# A minibinder for a GIY-YIG nuclease family protein

The target was a GIY-YIG nuclease family protein with this sequence: MSRDFGFVFVLHCPIMPGVYLLGWSHGSPHKVAEELSSSPAAPHDYEVAYYAEVEEPEVYLGRIEEMFSESRFSPDRSFFCSKLIDLITAIEGDGEAWSTWDSDMAVEARNPGQVDRRNPLWFEQPLHSPGYLERLRRGRE

The starting binder was: SMSLEEQLEAMLAQLPRMLAELRRAAAADPDSPEAKRLKREYLDAVHRYFDVYEAFRRELAREQ

Backbone model:
Amino acid sequence: MSRDFGFVFVLHCPIMPGVYLLGWSHGSPHKVAEELSSSPAAPHDYEVAYYAEVEEPEVYLGRIEEMFSESRFSPDRSFFCSKLIDLITAIEGDGEAWSTWDSDMAVEARNPGQVDRRNPLWFEQPLHSPGYLERLRRGRE
Amino acid sequence: SMSLEEQLEAMLAQLPRMLAELRRAAAADPDSPEAKRLKREYLDAVHRYFDVYEAFRRELAREQ
Repeated sequence: MSRDFGFVFVLHCPIMPGVYLLGWSHGSPHKVAEELSSSPAAPHDYEVAYYAEVEEPEVYLGRIEEMFSESRFSPDRSFFCSKLIDLITAIEGDGEAWSTWDSDMAVEARNPGQVDRRNPLWFEQPLHSPGYLERLRRGRE
Repeated sequence: SMSLEEQLEAMLAQLPRMLAELRRAAAADPDSPEAKRLKREYLDAVHRYFDVYEAFRRELAREQ
């Protein structure tokens, strides 16, 4: 049976400070954010704050949501009132993530004062680095 | 024809250069037509990377 891989992600809407939307996908979290932002029901554009590539992303997300259940706005919604760094730390886990991606928000949350707000996007990095595809082909050892 | 892995490697070489160009244009003027165009081009390239990457993941899963 093939292992199921995908992303667990954190989205942020600028008009809802301190509130984060958690989700999972097989494809691009950036595309999910664009699709959500295109809805006339969206109060503002959503931005991707962070994501991690993990095994069994739907199950993984369920574990994260349970950890933060007391921070959940509504039982049938995936919005959480929490610190971004706490969500990032939990999702990244102790070696469970195969790859991770930080927005400038995530970089700032990890190390306050690292992001120059006058130069947006300067901390964004490509999802994968050289050698990632070879490591993926060989599997995690 | 290029394999999915070869396509991904080419994109991984291209994406950092596109991002660097976008950052330079945005630093000068984030609202300029050039910065907006480069941002759209970069995001389109990122979407294409994810599409090919997903296909590559499926290919790896079948080779098991």

All structures and changes in binding described here were computed, and none was measured experimentally.

## The middle and edges of the interface

The first design made the binder substitutions Pro16Met/Phe50Asn/Tyr53Gln. Pro16 had touched target Pro126. On helix 2, Phe50 had nestled among target Phe7, Ser28, Tyr51 and Leu127, while Tyr53 had hydrogen-bonded to target Glu53 and Tyr132 and lain against His128, Leu133 and Leu136. Computed binding went down from the start. The binder shifted, Met16 kept its contact, and both amides formed hydrogen bonds, which probably could not replace the rings' nonpolar packing.

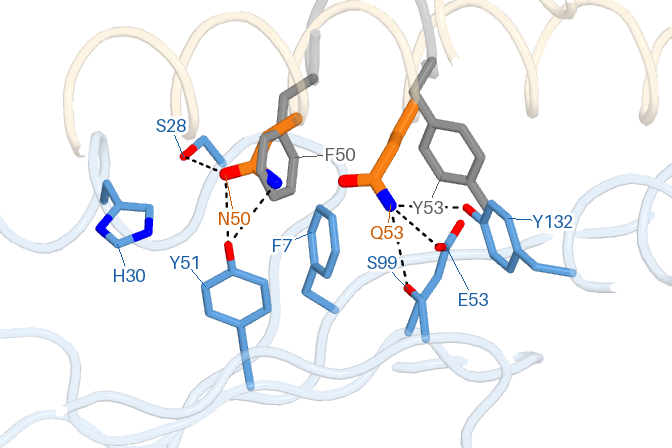
Phe50Asn/Tyr53Gln near target Phe7, Tyr51, Glu53 and Tyr132, with old side chains gray, new ones orange and target residues blue. Each close-up shows one of several predicted models, with close polar atoms joined by dashes; the text follows the consensus of the predictions, so the two can differ.

Glu5Trp/Arg57Val/Leu60Phe came next. Glu5, on helix 1, had formed a salt bridge with target Arg137; Arg57 had rested on target Phe5 and Leu136, and Leu60 on Leu136 and Arg137. The modelled interaction became far weaker, with no reliable placement of the binder. Losing the charge pair may have contributed.

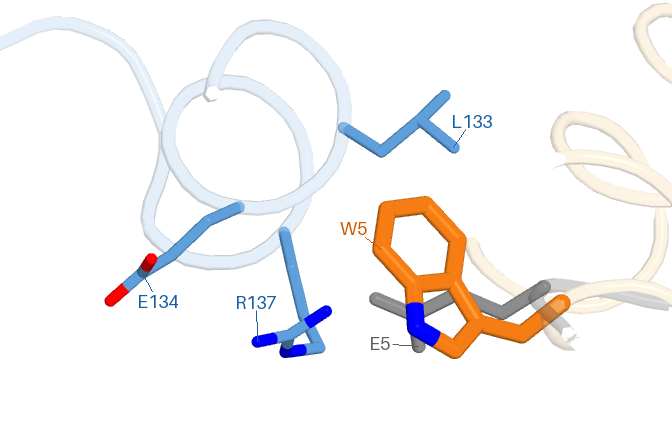
Glu5Trp, laid onto the earlier design's pose, near target Leu133 and Arg137.

Glu5Leu/Arg23Gln/Ala27Arg altered only helix 1. Besides Glu5's salt bridge, it involved Arg23's hydrogen bond to the backbone of target Trp122; Ala27 had no lasting partner. It was predicted to destabilize the complex greatly. The binder's position became uncertain, perhaps because polar anchors at both ends of the helix had changed.

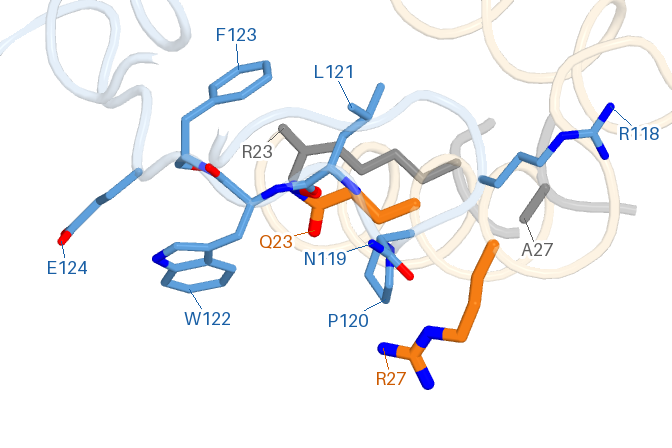
Arg23Gln/Ala27Arg beside target residues Arg118 to Glu124.

In Pro16Ala/Val46Ile/His47Asn, the old proline had met target Pro126, Val46 had grazed target His30, and His47 had touched target His30 and Lys31 while hydrogen-bonding to Glu34. Computed binding went up, making this the best design so far. Ala16 had no steady contact, but the longer Ile46 reached target Leu127, and Asn47 hydrogen-bonded to target Ser28 as well as Glu34. Either gain might have helped, as might removing a proline from a helix.

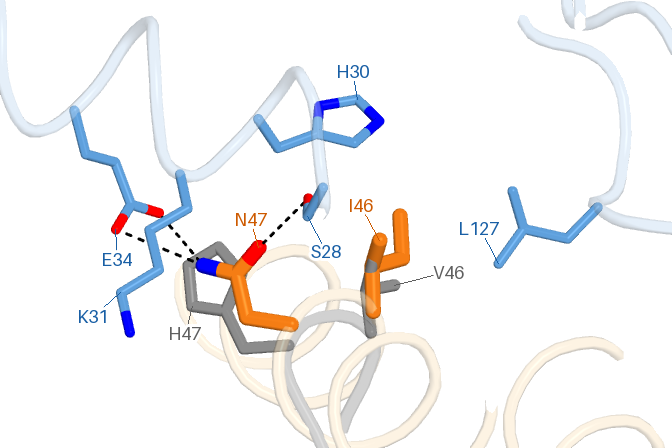
His47Asn/Val46Ile near target Ser28, Lys31, Glu34 and Leu127.

## The nonpolar surface around target Leu127 and Leu133

Building on that design, Glu9Ile/Leu12Ile/Phe50Thr replaced the Phe50 ring and residues that had touched target Leu133 (Glu9) and target Leu127 and His128 (Leu12). The modelled interaction weakened sharply, leaving no dependable arrangement. Threonine probably filled too little of the ring's space, and all three newcomers were beta-branched, a shape helices tend to disfavor.

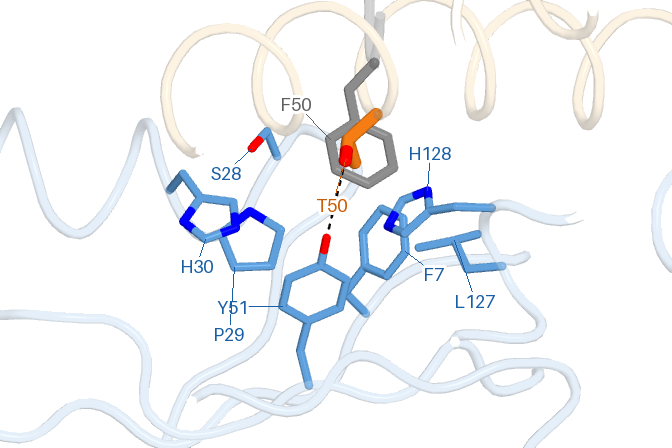
Phe50Thr among target Phe7, Ser28, Tyr51 and Leu127.

Leu8Ile/Phe56Met/Leu60Met exchanged nonpolar residues for others. Leu8 and Phe56 had both contacted target Leu133, and Leu60 had lain against target Leu136 and Arg137. Computed binding fell steeply. The binder could not be placed with confidence, suggesting that side-chain shape mattered here as well as hydrophobicity.

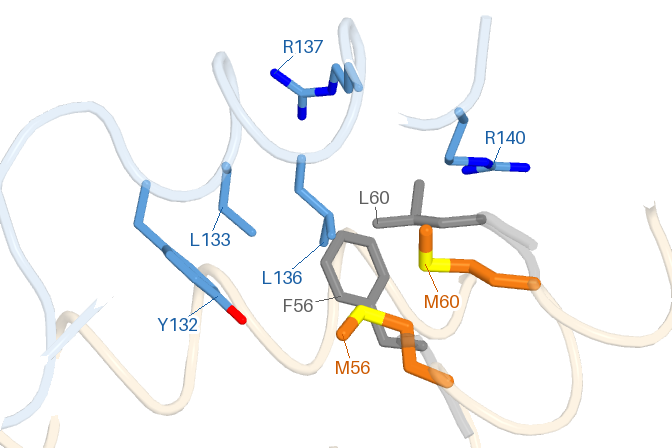
Leu60Met/Phe56Met near target Leu133, Leu136 and Arg137.

Glu9Val/Leu19Arg/Tyr53Lys changed Glu9 beside target Leu133, Leu19 beside target Pro126, and the extensively engaged Tyr53. A large destabilization was predicted, with no clear binding geometry. Although lysine could in principle pair with target Glu53, it would offer no flat face to the surrounding nonpolar residues.

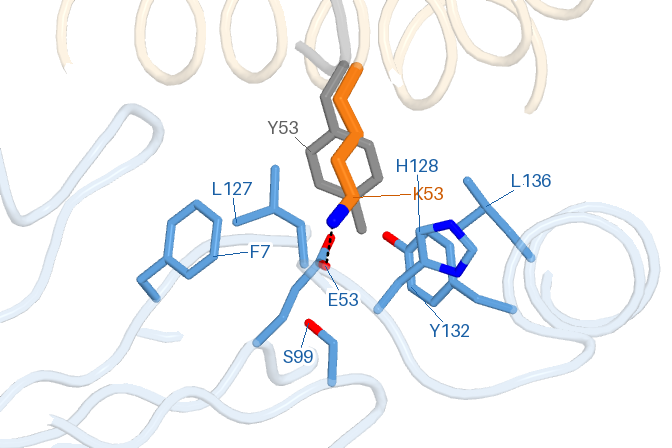
Tyr53Lys near target Glu53, His128, Tyr132 and Leu136.

Leu43Tyr/Tyr49Asn/Ala61Val ran along helix 2. Leu43 had touched target His30, Tyr49 had covered target Leu127 and hydrogen-bonded to His128, and Ala61 had been free. The modelled interaction was much weaker, and the binder's location was unresolved. Asparagine may have been too short to serve both of Tyr49's roles.

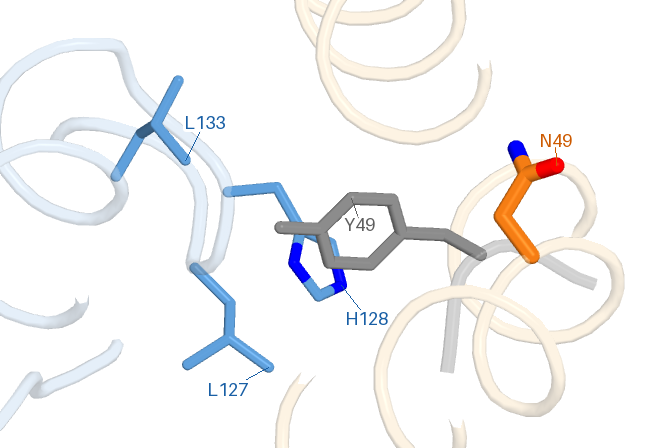
Tyr49Asn near target Leu127, His128 and Leu133.

## The helix 2 face and its helix 1 neighbors

Ile46Val/Arg57Ile/Glu59Leu involved Ile46's contact with target Leu127, Arg57's contact with target Phe5 and salt bridge to Glu53, and Glu59's salt bridge to target Arg137. Computed binding dropped below the best design so far. Val46 still reached target Leu127 and Ile57 found Leu136, but Leu59 had no stable partner. The missing salt bridges were the likeliest cost.

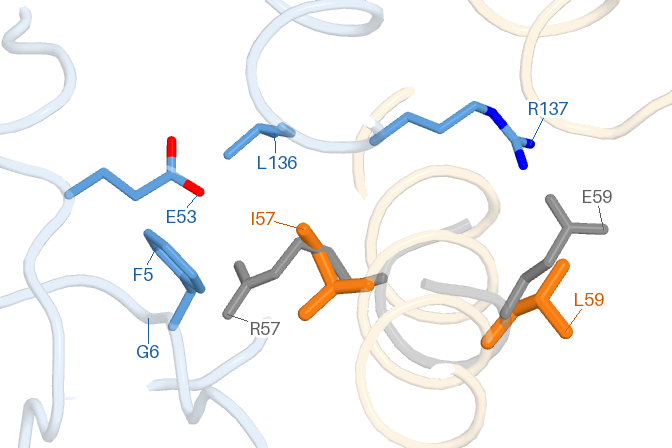
Arg57Ile/Glu59Leu near target Phe5, Glu53, Leu136 and Arg137.

Glu9Leu/Phe50Val/Phe56Ile replaced Glu9 and Phe56, both against target Leu133, and Phe50, beside target Phe7 and Tyr51. It was predicted to destabilize the complex severely. No trustworthy pose emerged, plausibly because smaller aliphatic groups could not fill the space of two rings.

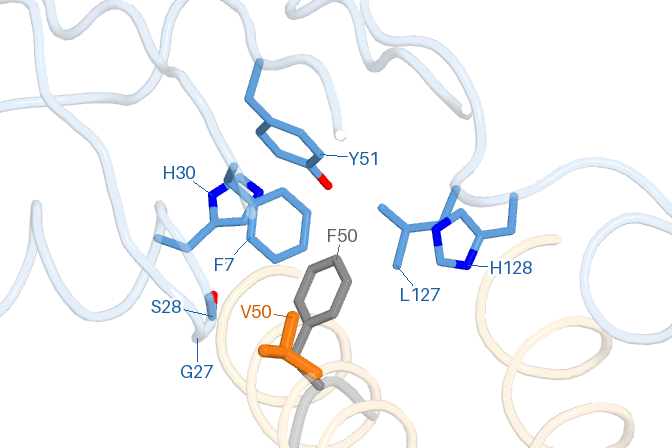
Phe50Val, laid onto the earlier design's pose, near target Phe7, Tyr51 and Leu127.

In Ala26Val/Ile46Leu/Tyr53Gln, Ala26 had brushed target Arg117, Ile46 had met target Leu127, and Tyr53 had bonded to target Glu53 and Tyr132. Computed binding went far down. Val26 gained target Arg118, Pro120 and Phe123, and Leu46 kept Leu127, but Gln53 retained only the bond to target Tyr132. Binder Phe50 and Phe56 also lost contacts, so gains at the edge apparently could not offset a looser center.

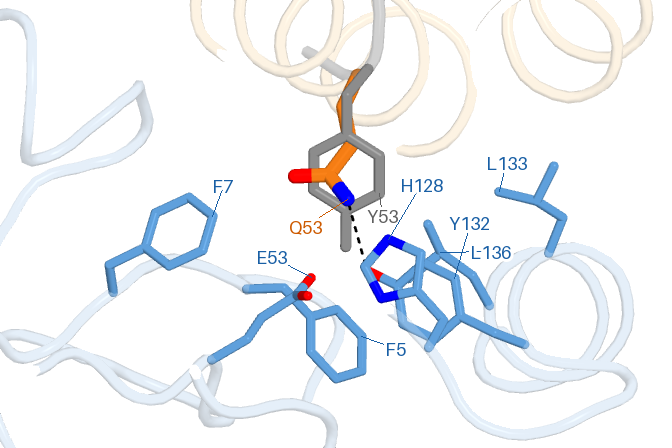
Tyr53Gln near target Glu53, His128, Tyr132 and Leu133.

Glu5Met/Asn47Asp/Tyr53Phe altered the polar groups linking Glu5 to target Arg137, Asn47 to target Ser28 and Glu34, and Tyr53 to target Glu53 and Tyr132. The modelled interaction became far weaker, without a credible pose. Phenylalanine lacked the hydrogen-bonding hydroxyl, and aspartate would put negative charge beside target Glu34; either could have hurt, as could the lost salt bridge.

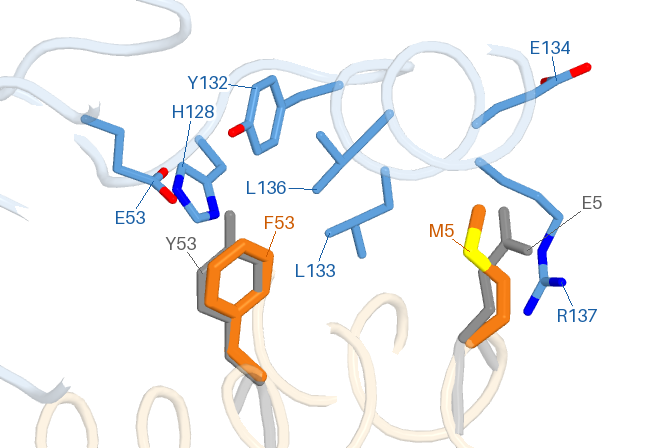
Tyr53Phe/Glu5Met, laid onto the earlier design's pose, near target Glu53, Tyr132 and Arg137.

Leu8Phe/Arg57Trp/Gln64Tyr introduced aromatics where Leu8 had touched target Leu133, Arg57 had engaged target Phe5 and Glu53, and terminal Gln64 had skimmed target Arg3. Computed binding declined heavily. The placement was unreliable, so crowding and the loss of Arg57's charge remained only possible explanations.

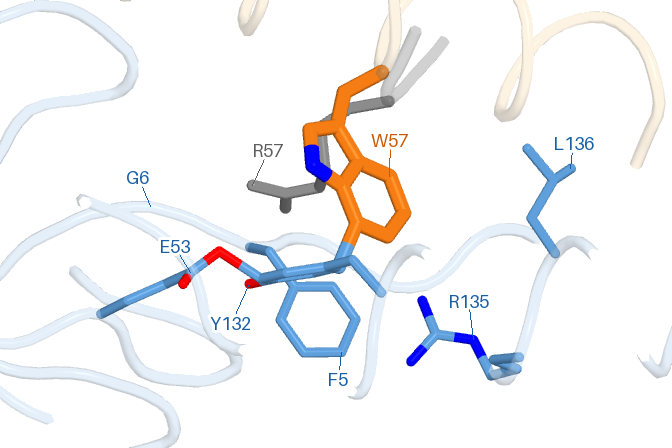
Arg57Trp near target Phe5, Glu53 and Leu136.

## The flanks of the aromatic core

Ala26Arg/Ala27Leu/Tyr53Leu changed two alanines with little or no target contact, along with the tyrosine bonded to target Glu53 and Tyr132. This was predicted to destabilize the complex. Arg26 formed a salt bridge with target Asp104, and Leu27 reached target Arg118 and Phe123, but Leu53 touched only target Tyr132. Peripheral additions again seemed unable to make up for the tyrosine.

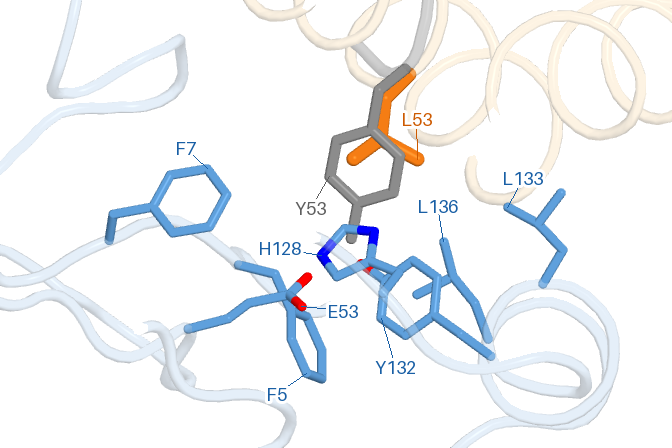
Tyr53Leu near target Glu53, Tyr132, Leu133 and Leu136.

In Glu9Tyr/Ala13Pro/Glu54Val, Glu9 had leaned on target Leu133, Ala13 had been unengaged, and Glu54 had lightly touched target His26 and Gly27. The modelled interaction grew stronger, and this became the best design so far. Tyr9 lay against target Pro130 and Leu133 and hydrogen-bonded to the backbone at Pro130 and Glu134, whereas Pro13 and Val54 added little direct contact. Salt bridges also appeared from binder Arg23 to target Asp104 and from binder Lys39 to target Glu47. Tyrosine's ring and hydroxyl offered a plausible explanation, though its effect was not isolated.

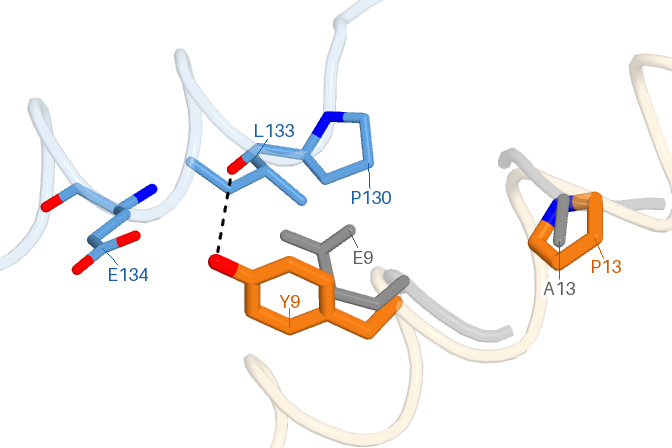
Glu9Tyr/Ala13Pro near target Pro130, Leu133 and Glu134.

From there, Arg40Lys/Phe50Gln/Leu60Glu changed Arg40, paired with target Glu34, the central Phe50, and Leu60, which had touched target Met1, Leu136 and Arg137. Computed binding went down. Lys40 lost the salt bridge, Glu60 only grazed target Tyr132, and Gln50 hydrogen-bonded to target Tyr51 but left Phe7. The binder shifted and Tyr9 lost target Pro130, suggesting that the replaced residues had helped hold both helices in position.

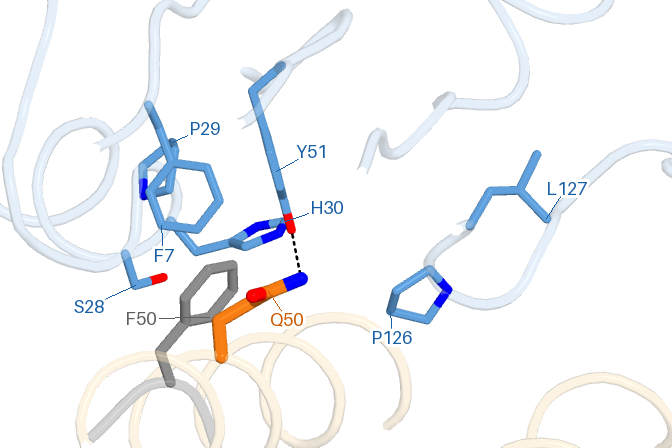
Phe50Gln among target Phe7, Ser28, Pro29 and Tyr51.

Leu19Ala/Arg58Tyr/Leu60Val involved Leu19 beside target Glu124, Arg58 on target Phe5, and Leu60 against target Leu136 and Arg137. It was predicted to stabilize the complex and was carried forward. Ala19 gave up its contact, Tyr58 stayed on target Phe5, and Val60 kept only Arg137. Pairing aromatic rings may have helped, but the contacts did not clearly explain the gain.

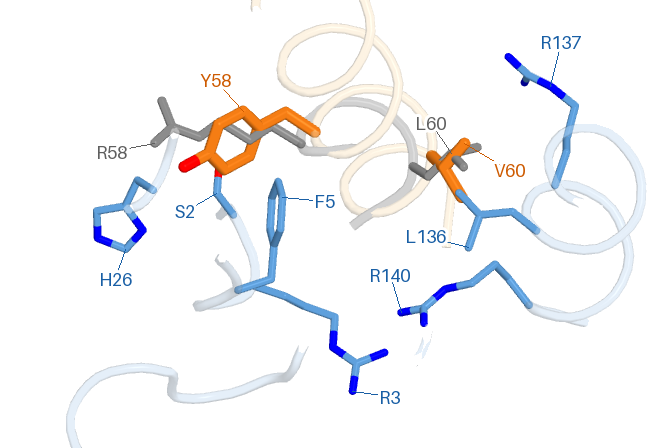
Leu60Val/Arg58Tyr near target Phe5, Leu136 and Arg137.

## The contacts near target Pro130 and Glu34

Tyr9Ile/Arg23Glu/Phe50Trp was made on that new background. Tyr9 had bonded to the backbone of target Pro130, Arg23 had engaged target Asp104 and Phe123, and Phe50 had sat by target Phe7 and Tyr51. The modelled interaction became much weaker. Trp50 made broad contacts, including a hydrogen bond to target Tyr51, but Ile9 lost the backbone bond, Glu23 touched only target Pro120, and Asn47 lost its bond to target Glu34. These polar losses probably outweighed anything the larger ring offered.

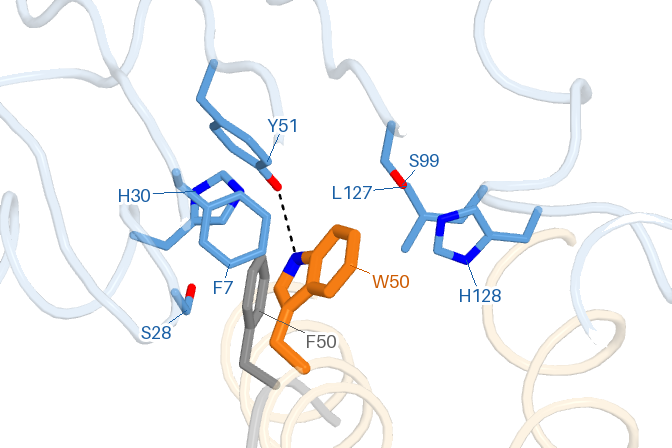
Phe50Trp near target Phe7, Tyr51, Leu127 and His128.

Tyr9Trp/Ile46Leu/Asn47Arg changed Tyr9 at target Pro130 and Leu133, Ile46 at target His30 and Leu127, and Asn47 at target Ser28, Lys31 and Glu34. Computed binding fell drastically, and no convincing pose remained. Tryptophan lacked tyrosine's hydroxyl, and arginine, despite complementing target Glu34, may have been too long or too near Lys31.

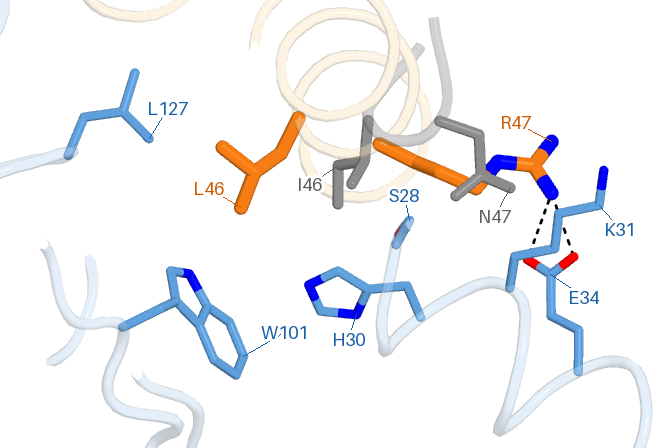
Asn47Arg/Ile46Leu near target Ser28, Lys31, Glu34 and Leu127.

## What this target wants from a binder

The best design overall combined Pro16Ala/Val46Ile/His47Asn, Glu9Tyr/Ala13Pro/Glu54Val and Leu19Ala/Arg58Tyr/Leu60Val. Its interface was modelled with confidence, and its predicted binding was far stronger than at the start.

Its sequence was: SMSLEEQLYAMLPQLARMAAELRRAAAADPDSPEAKRLKREYLDAINRYFDVYVAFRYEVAREQ

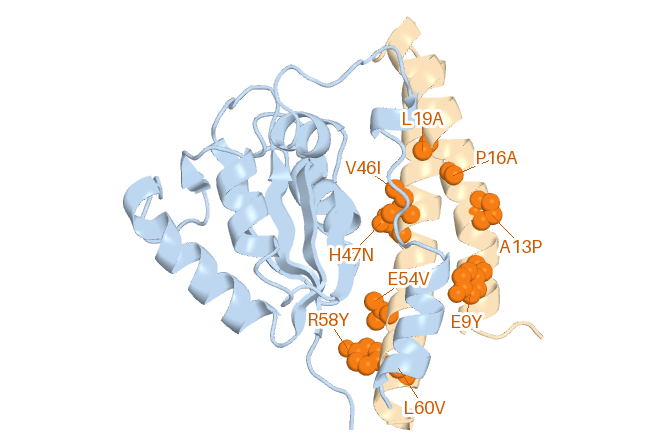
The whole final complex, with the target pale blue, the binder pale orange and side chains that differ from the start as orange spheres.

Substitutions always came in groups, so preferences at single positions were inferences. The predictions favored an aromatic core on helix 2: Phe50 against target Phe7 and Tyr51, and Tyr53 supplying both a ring and a hydroxyl for target Glu53 and Tyr132. Every design replacing either had weaker computed binding. Around them, Ile46 and Tyr49 covered target Leu127, Leu8 and Phe56 covered target Leu133, and Tyr9 reached the backbone of target Pro130.

At the rim, the predictions favored a neutral Asn47 between target Ser28 and Glu34, and complementary charges: Arg23, Arg40 and Arg57 facing target Asp104, Glu34 and Glu53, and Glu5 and Glu59 facing target Arg137. Small residues were tolerated at binder positions 16, 19 and 60, as was tyrosine at 58. The predictions argued against shrinking the central rings, exchanging salt bridges for nonpolar bulk, and giving up central contacts for new ones at the edge.